# Side-chain replacements at the interface of a minibinder with MraZ

## The sequences and the site

The target was the bacterial transcriptional regulator MraZ: MSLSIYGSSFLTLDNKGRIVIPAKYRDHLRQSCEGSIAVTKDPQYPSLLIYPGKLWKEITSKFEDLGGLNEKIRAMQWKILGSASLSDFEVTERMLLLIPQPLREFAMLKAGKQVALIGMGSKFELWNLENWKKKEAGLQVEGEKLLSDLPSVLEEIPF

The starting design was a 70-residue minibinder: MSEKERRFRRIVKKYLDSSDDPDDGILLFRLIEAIVAGGSKSLLSAIAARVKPDDPDQVAFAREVIEALA

Predicted starting complex, target first:
Amino acid sequence: MSLSIYGSSFLTLDNKGRIVIPAKYRDHLRQSCEGSIAVTKDPQYPSLLIYPGKLWKEITSKFEDLGGLNEKIRAMQWKILGSASLSDFEVTERMLLLIPQPLREFAMLKAGKQVALIGMGSKFELWNLENWKKKEAGLQVEGEKLLSDLPSVLEEIPF
Amino acid sequence: MSEKERRFRRIVKKYLDSSDDPDDGILLFRLIEAIVAGGSKSLLSAIAARVKPDDPDQVAFAREVIEALA
């Protein structure tokens, strides 16, 4: 799978709760959506995760393989899968995506205001713009620290 | 269920039954996401974001999950 989804885009959330995904992602989404796109809650931040349909189906399959092994797994399944909105998605000239009201409330996304769409390789994150600015400042510090510590500990992990 | 799937379930059950960390579900979600995405950068990013490098049990768990699903 190509890691061609990168960068920050500042978009306007319209009065019906929709965003237009930038055209630069059209070729990747044409290959990765397989007719659908999923939006769900981030388990760690007040933000949303947006997965092309192919990736989403594979993620959900792995969670289903775990079943009811442990209550932590069930809780994560409910949080991620139970809050998800899976919608039909056609890759067209104008890639309009509806963000359902409960998900907009969770991520503090307000109609008529800008939101941050963040490309993360094979998925997007969608953030309240102010929350993204705070997170971005912290990411510079976290990323530098993590990279300096991790190569020595994880050098044996196969890729 | 395949042998690969049975091993994955066994690894996860073993770790979660013995771990007291409330963030284990988040760790597992990030590992699954990274493995499914298939890129080496995605794997490193997921590991860097969630695995505690000074916790050998968590590092070992992450390695076992990656090997079982990759």
């Amino acid at each position: 799978m190509s890691l061609s989804i990168y960068g920050s885009s500042f978009l306007t959330l319209d009065n019906k709760g929709r965003i237009v995904i930038p055209a630069k992602y059209r070729d990747h989404l044409r290959q990765s959506c397989e007719g659908s796109i999923a939006v769900t809650k981030d388990p760690q931040y007040p933000s949303l995760l947006i997965y092309p349909g192919k990736l989403w189906k594979e993620i959900t399959s792995k969670f289903e393989d775990l079943g009811g092994l442990n209550e932590k797994i069930r809780a994560m399944q409910w949080k991620i899968l139970g809050s998800a909105s899976l919608s039909d998605f056609e890759v067209t000239e104008r890639m309009l995506l509806l963000i359902p009201q409960p998900l907009r409330e969770f991520a503090m996304l307000k109609a008529g205001k800008q939101v941050a769409l963040i490309g993360m390789g094979s998925k997007f994150e969608l953030w309240n713009l102010e929350n993204w600015k705070k997170k971005e400042a912290g990411l510079q510090v976290e990323g530098e620290k993590l990279l300096s510590d991790l190569p020595s500990v994880l050098e044996e992990i196969p890729f | 269920m395949s042998e690969k799937e049975r091993r994955f379930r066994r690894i996860v059950k073993k770790y979660l039954d013995s771990s007291d960390d409330p963030d284990d579900g988040i760790l597992l979600f990030r590992l699954i996401e990274a493995i499914v995405a298939g890129g080496s950068k995605s794997l490193l990013s997921a590991i860097a974001a969630r695995v505690k490098p000074d916790d050998p049990d968590q590092v070992a768990f992450a390695r076992e999950v990656i090997e079982a699903l990759a």

The site centred on a largely hydrophobic surface of MraZ that included Ile59, Phe63, Leu66, Leu69, Ile73 and Met76, bordered by polar residues such as Asp42, Tyr51, Asp65, Lys72 and Lys123. The binder's second helix lay across this surface, its first helix ran alongside target residues 65 to 73, and its third and fourth helices met the target's C-terminal stretch.

All structures and binding effects described here were computed, and none was measured in the laboratory. Each variant was made from, and compared with, the best design up to that point, called the parent.

## Helices 1 and 2 and the hydrophobic surface

When the binder took on Glu33Phe, Val36Asn and Glu67Asp together, its predicted engagement with the target was severely impaired. No reliable bound arrangement emerged, so new contacts could not be read. In the parent, Glu33 had formed a hydrogen bond with target Tyr51 and a salt bridge with Lys123, Val36 had rested against target Leu55, Glu58 and Ile59, and Glu67 had made no persistent contact. Removing the charge or placing an amide against hydrophobic residues could each have been costly, but the effects could not be separated.

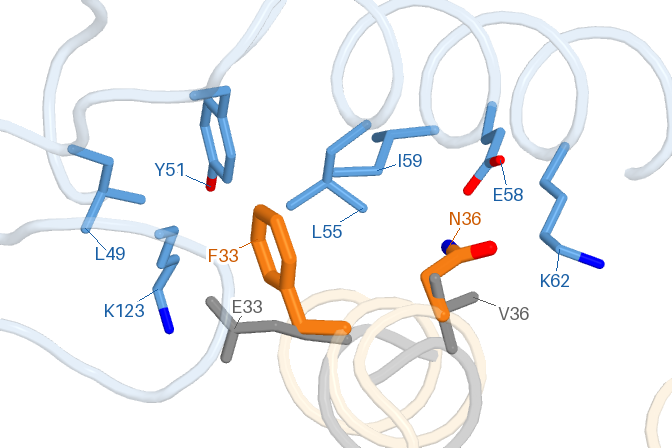
Glu33Phe and Val36Asn near target Tyr51, Leu55, Ile59 and Lys123, with old side chains in gray, new ones in orange and target residues in blue. Throughout, dashed lines are the polar contacts of just the one model drawn; the text counts only contacts that most of the models share.

For modelled binding, Leu28Trp was very harmful. The leucine had fitted against target Leu66 and Ile73, whereas the tryptophan variant could not be placed on the target with any certainty. The indole ring was probably too large for a space that had accommodated an aliphatic side chain.

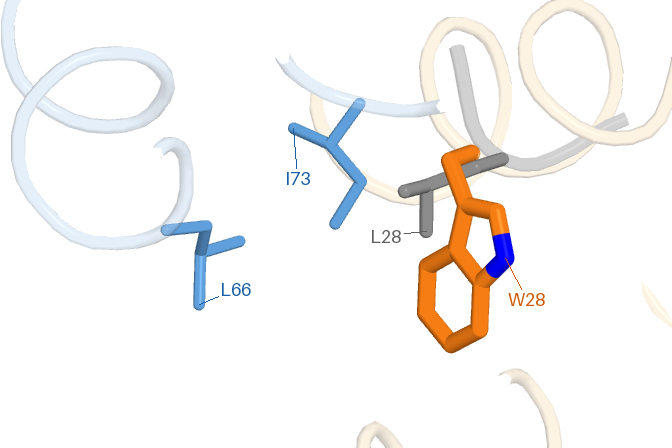
Leu28Trp beside target Leu66 and Ile73.

In comparison to the parent, the binder carrying Arg9Leu showed a loss of predicted affinity. Arg9, in helix 1, had lain along target Asp65, Leu66 and Leu69 and donated hydrogen bonds to the backbone of the first two. Leucine retained only the contact with Leu66, which binder Phe8 ceased to touch. A new salt bridge from binder Glu5 to target Lys62 apparently did not make up for the arginine's reach and hydrogen bonding.

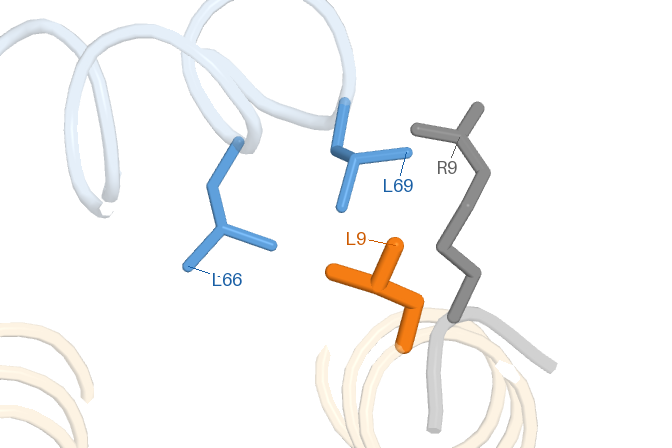
Arg9Leu near target Leu66 and Leu69, with the old binder superimposed on the new pose.

Swapping in Leu28Ile produced a binder expected to be stronger, and this variant became the parent. Isoleucine kept the contact with target Ile73 but gave up Leu66, which binder Ile32 now reached instead. Binder Glu5 paired with target Lys62 and binder Met1 met Asp65, while Arg9 lost its hydrogen bond to the Leu66 backbone. The β-branched side chain may have let the helices settle more comfortably, since its own contacts did not account for the gain.

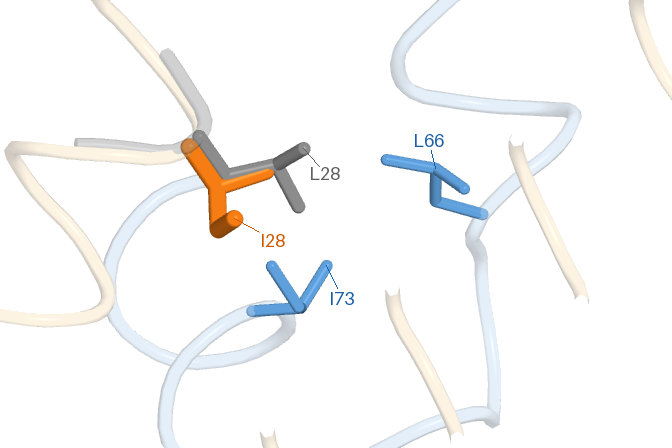
Leu28Ile beside target Leu66 and Ile73.

With Val36Ala, the computed affinity rose, and the replacement was carried forward. In the parent, valine had touched target Leu55, Glu58, Ile59 and Lys62; alanine touched only Glu58 and Ile59, and a distant contact appeared between binder Pro53 and target Asp149. A smaller side chain may have relieved crowding against the target helix, and alanine also favours helical structure more than valine does.

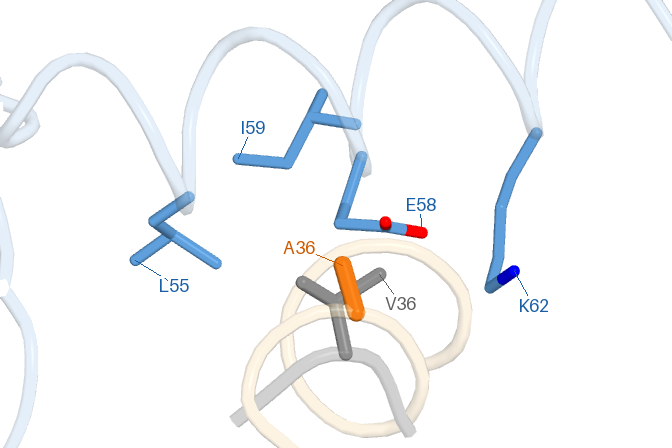
Val36Ala facing target Leu55, Glu58, Ile59 and Lys62.

Predicted affinity for the Glu33Ala variant went down. Alanine made a nonpolar contact with target Ile59 but could form neither the hydrogen bond to Tyr51 nor the salt bridge to Lys123. This suggested that the carboxylate was valuable between a hydroxyl donor and a positive charge, and that its removal had contributed to the earlier loss in the variant containing Glu33Phe.

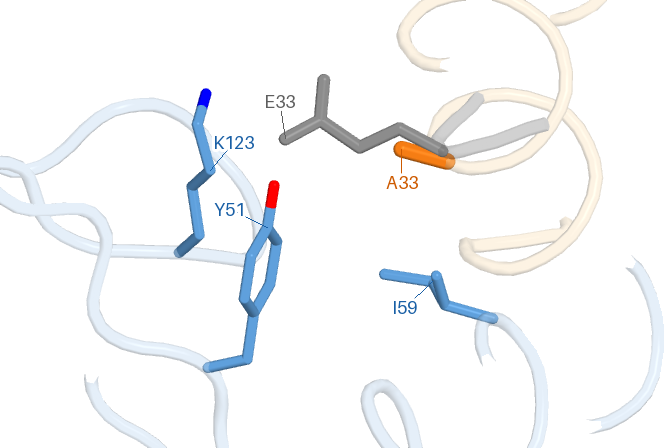
Glu33Ala among target Tyr51, Ile59 and Lys123.

Once the binder took on Glu5Lys, Val12Ile and Ile28Leu, its modelled engagement was greatly impaired. This occurred even though Lys5 turned a like-charge approach to target Asp65 into a salt bridge, and binder Asp17 gained a hydrogen bond to Asn70. Val12 had sat against target Leu69, whereas Ile12 only grazed Leu69 and Ile73. Leu28 still met Ile73 but reversed an earlier favourable replacement. That reversal may have contributed, although no single change could be assigned the loss.

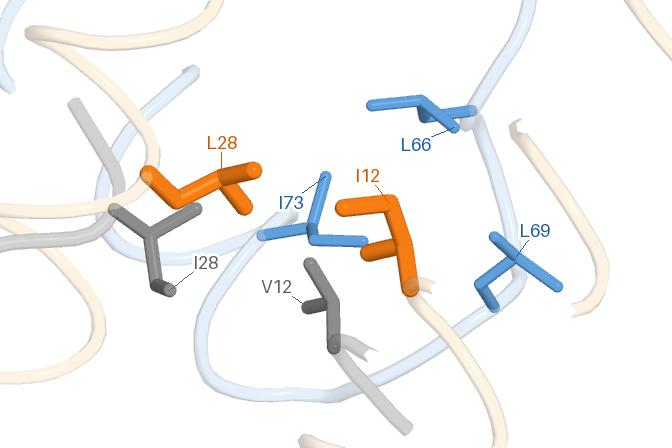
Ile28Leu and Val12Ile near target Leu66, Leu69 and Ile73.

## Helix 1 and the edges of the site

The replacement Arg9Asn was harmful to predicted binding. In this parent, arginine donated a hydrogen bond to the backbone of target Asp65 and lay against Leu66 and Leu69. Asparagine kept only Leu66, and several contacts with the target's C-terminal stretch also disappeared. Polarity alone was evidently insufficient, probably because the short amide could not span the same distance.

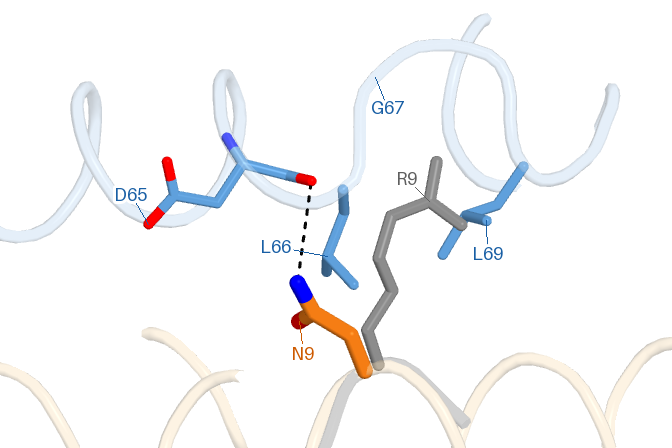
Arg9Asn beside target Asp65, Leu66, Gly67 and Leu69.

Relative to the parent, the binder carrying Val51Tyr showed lower computed affinity. Neither residue at this loop position held a lasting contact with the target. Elsewhere, binder Arg50 lost its hydrogen bond to target Gln44, and binder Pro53 and Ile66 parted from Asp149 and Ile157. The larger ring may have disturbed the loop, but the contacts offered no direct explanation.

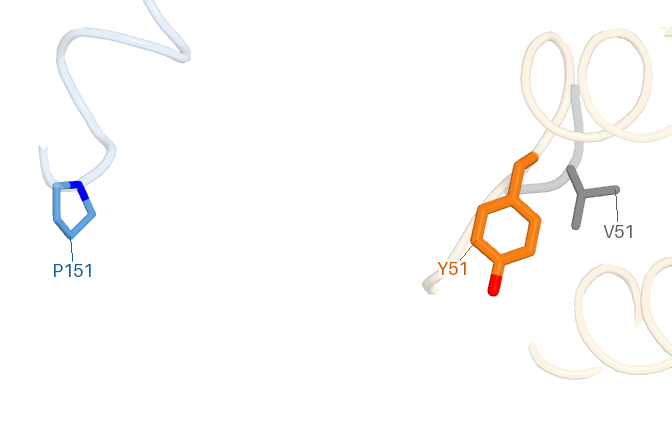
Val51Tyr near target Pro151.

Swapping in Arg63Lys left a design predicted to bind much like the parent, which was retained. Arg63, in helix 4, had touched target Val153 and formed a salt bridge with Glu156, and lysine maintained neither interaction. The contacts of binder Pro53 and Ile66 lapsed here too, suggesting that this edge of the interface contributed little.

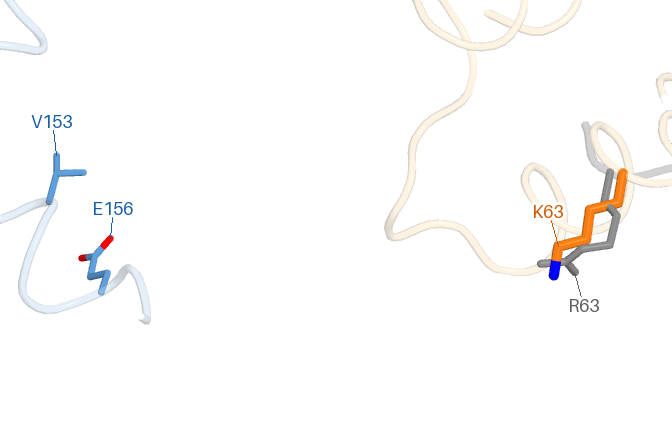
Arg63Lys near target Val153 and Glu156.

With Leu16Ile, the modelled affinity stayed about where it was, and the replacement was not adopted. Isoleucine preserved the leucine's contacts with target Asn70 and Ile73 and added one with Lys72. Either isomer appeared to supply enough nonpolar surface at this end of helix 1.

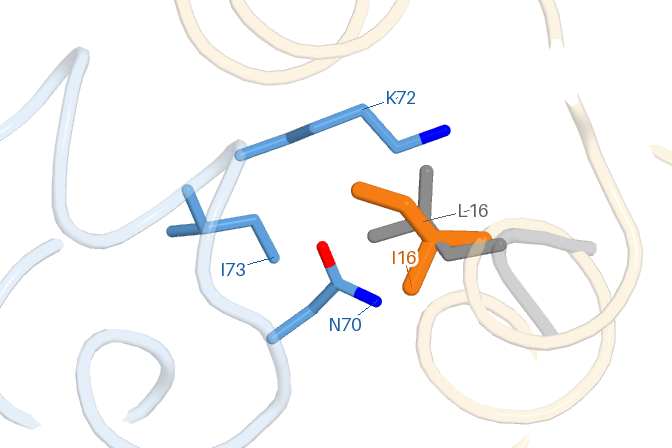
Leu16Ile against target Asn70, Lys72 and Ile73.

Predicted affinity for the Arg9Phe variant went down sharply. The ring lay against target Asp65 and Leu66, but the backbone hydrogen bond and the Leu69 contact were lost, as was the bond from binder Arg50 to target Gln44. Leucine, asparagine and phenylalanine had thus all given up the same interactions at position 9, which pointed to a need for a long, flexible donor. The rigid ring may have imposed a further steric cost.

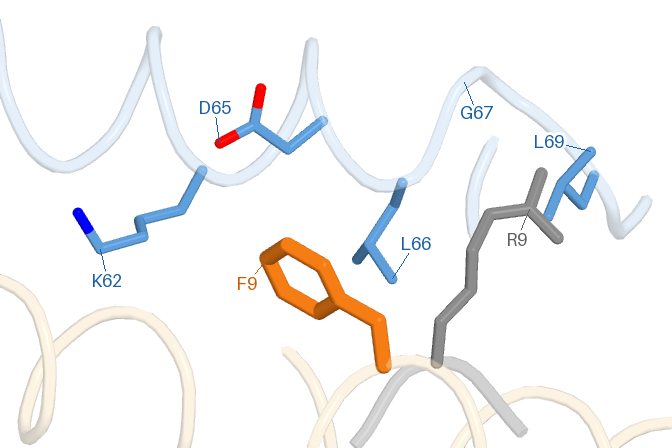
Arg9Phe near target Lys62, Asp65, Leu66, Gly67 and Leu69.

When the binder took on Arg50Ala, its predicted engagement was essentially preserved, and the parent was kept. Alanine gave up the hydrogen bond from helix 3 to target Gln44 and made no regular contact in its place. That bond was probably worth little, as is common where water competes for polar groups, so its disappearance was unlikely to explain the losses in other variants.

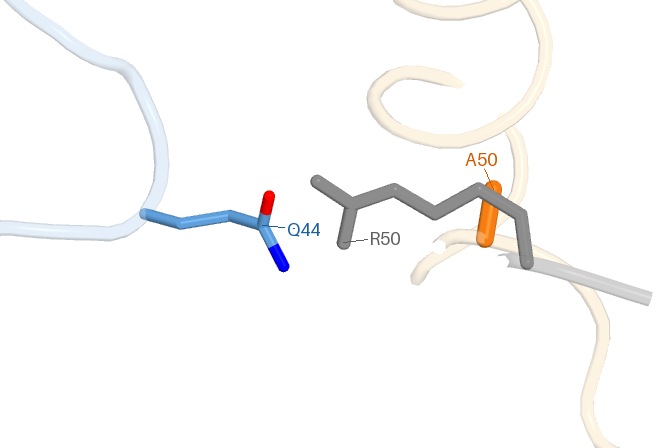
Arg50Ala near target Gln44.

The combination of Leu44Arg, Arg63Glu and Glu67Arg was inconsequential for computed binding and was not carried forward. Leu44 had touched target Phe159, and Arg63 had engaged Val153 and Glu156, while none of the new side chains settled against the target. Tolerance of such large changes in charge again suggested a weak role for the target's C-terminal end, although opposing effects could have cancelled.

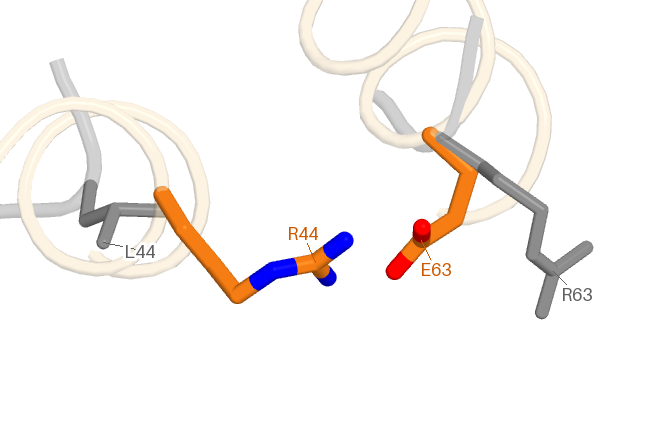
Arg63Glu and Leu44Arg, with the old binder superimposed on the new pose and no target residue close enough to be drawn.

Compared with the parent, the binder carrying Leu16Thr showed a loss of predicted affinity. Threonine formed a hydrogen bond with target Asn70 and, through its backbone, another with Lys72, which in turn lost its bond to the backbone of binder Asp21. The nonpolar contact with target Ile73 also disappeared. Because isoleucine had kept that contact and been tolerated, hydrophobic cover seemed more useful here than added hydrogen bonds.

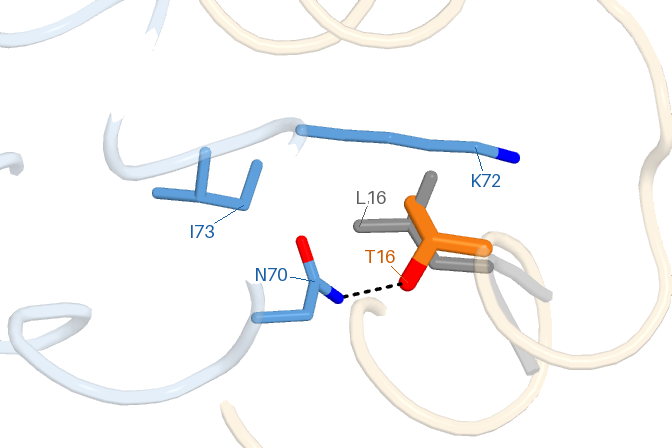
Leu16Thr beside target Asn70, Lys72 and Ile73.

## Helices 2 to 4 and the rim of the site

Swapping in Ala37Ile, Arg50Tyr and Arg63Glu gave a binder predicted to be stronger, and it became the parent. Ala37 had only brushed target Leu55 and Ser122, whereas isoleucine rested against both. Tyr50 kept a hydrogen bond to target Gln44 and added a contact with Leu147, while Glu63 gave up Val153 and Glu156. Added nonpolar burial at position 37, position 50 or both was a plausible cause, but none of these replacements was tested alone.

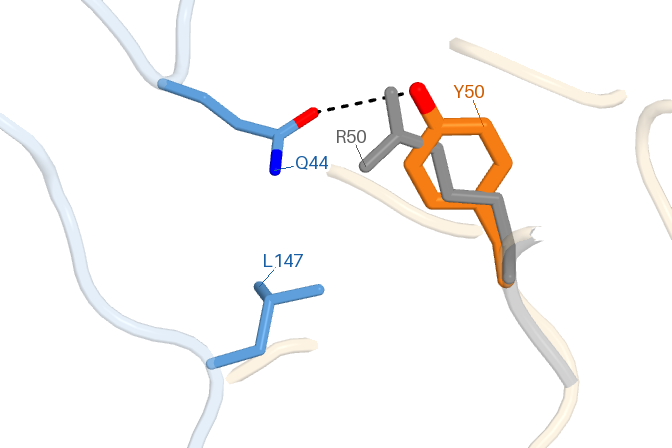
Arg50Tyr beside target Gln44 and Leu147.

With Leu44Arg alone, the expected affinity stayed much the same, and the parent was retained. Binder Leu44 had already lost its contact with target Phe159 in this parent, and arginine found no partner either. The position was probably exposed enough to accept a charge.

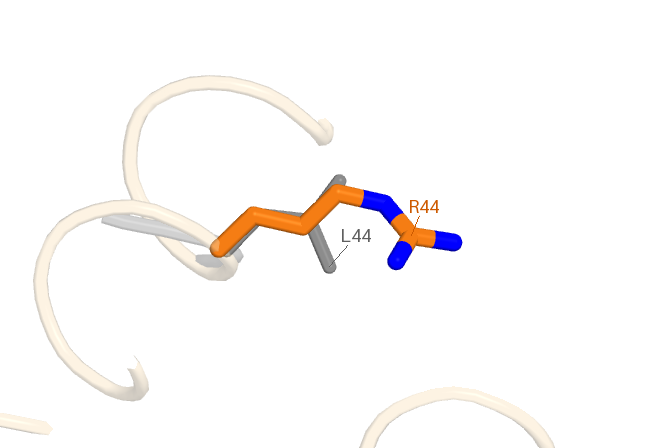
Leu44Arg, with no target residue close enough to be drawn.

## What MraZ asks of a binder

The best design carried Leu28Ile, Val36Ala, Ala37Ile, Arg50Tyr and Arg63Glu. It was predicted to bind far better than the starting design, with a confidently modelled interface.

Its sequence was: MSEKERRFRRIVKKYLDSSDDPDDGILIFRLIEAIAIGGSKSLLSAIAAYVKPDDPDQVAFAEEVIEALA

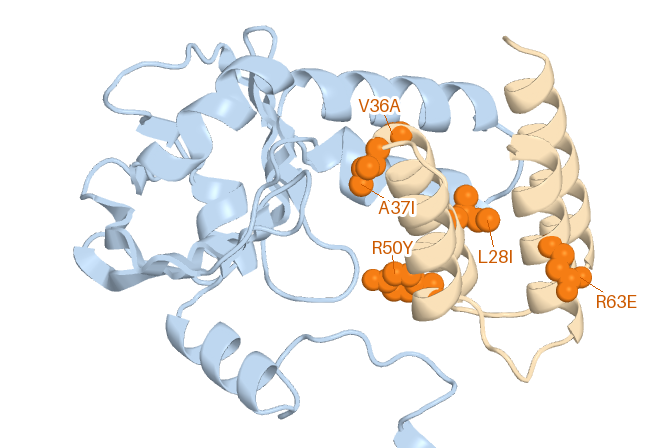
The final complex, with the target in pale blue, the binder in pale orange and side chains that differ from the start as orange spheres.

The predictions favoured a closely fitted hydrophobic face on binder helix 2, with isoleucine at position 28 against target Ile73 and a small alanine at 36 against Glu58 and Ile59. Binder Phe29 and Ile32 covered target Phe63 and its neighbours, and binder Asp24 and Arg30 paired with target Lys72 and Asp42, though these residues were never varied. Ile37 and Tyr50 were supported only as part of a combination.

Among polar residues, the predictions favoured Glu33, which engaged target Tyr51 and Lys123, and Arg9, which reached the target backbone at Asp65 while lying along Leu66 and Leu69. Position 16 was best served by leucine or isoleucine covering target Ile73.

The calculations argued against a bulky aromatic at binder position 28, tyrosine at 51, a small polar residue at 16, and the loss of Arg9 or Glu33. Positions 44 and 63 appeared permissive. Throughout, the fit and chemistry of a few central side chains mattered more to predicted affinity than the simple addition of contacts.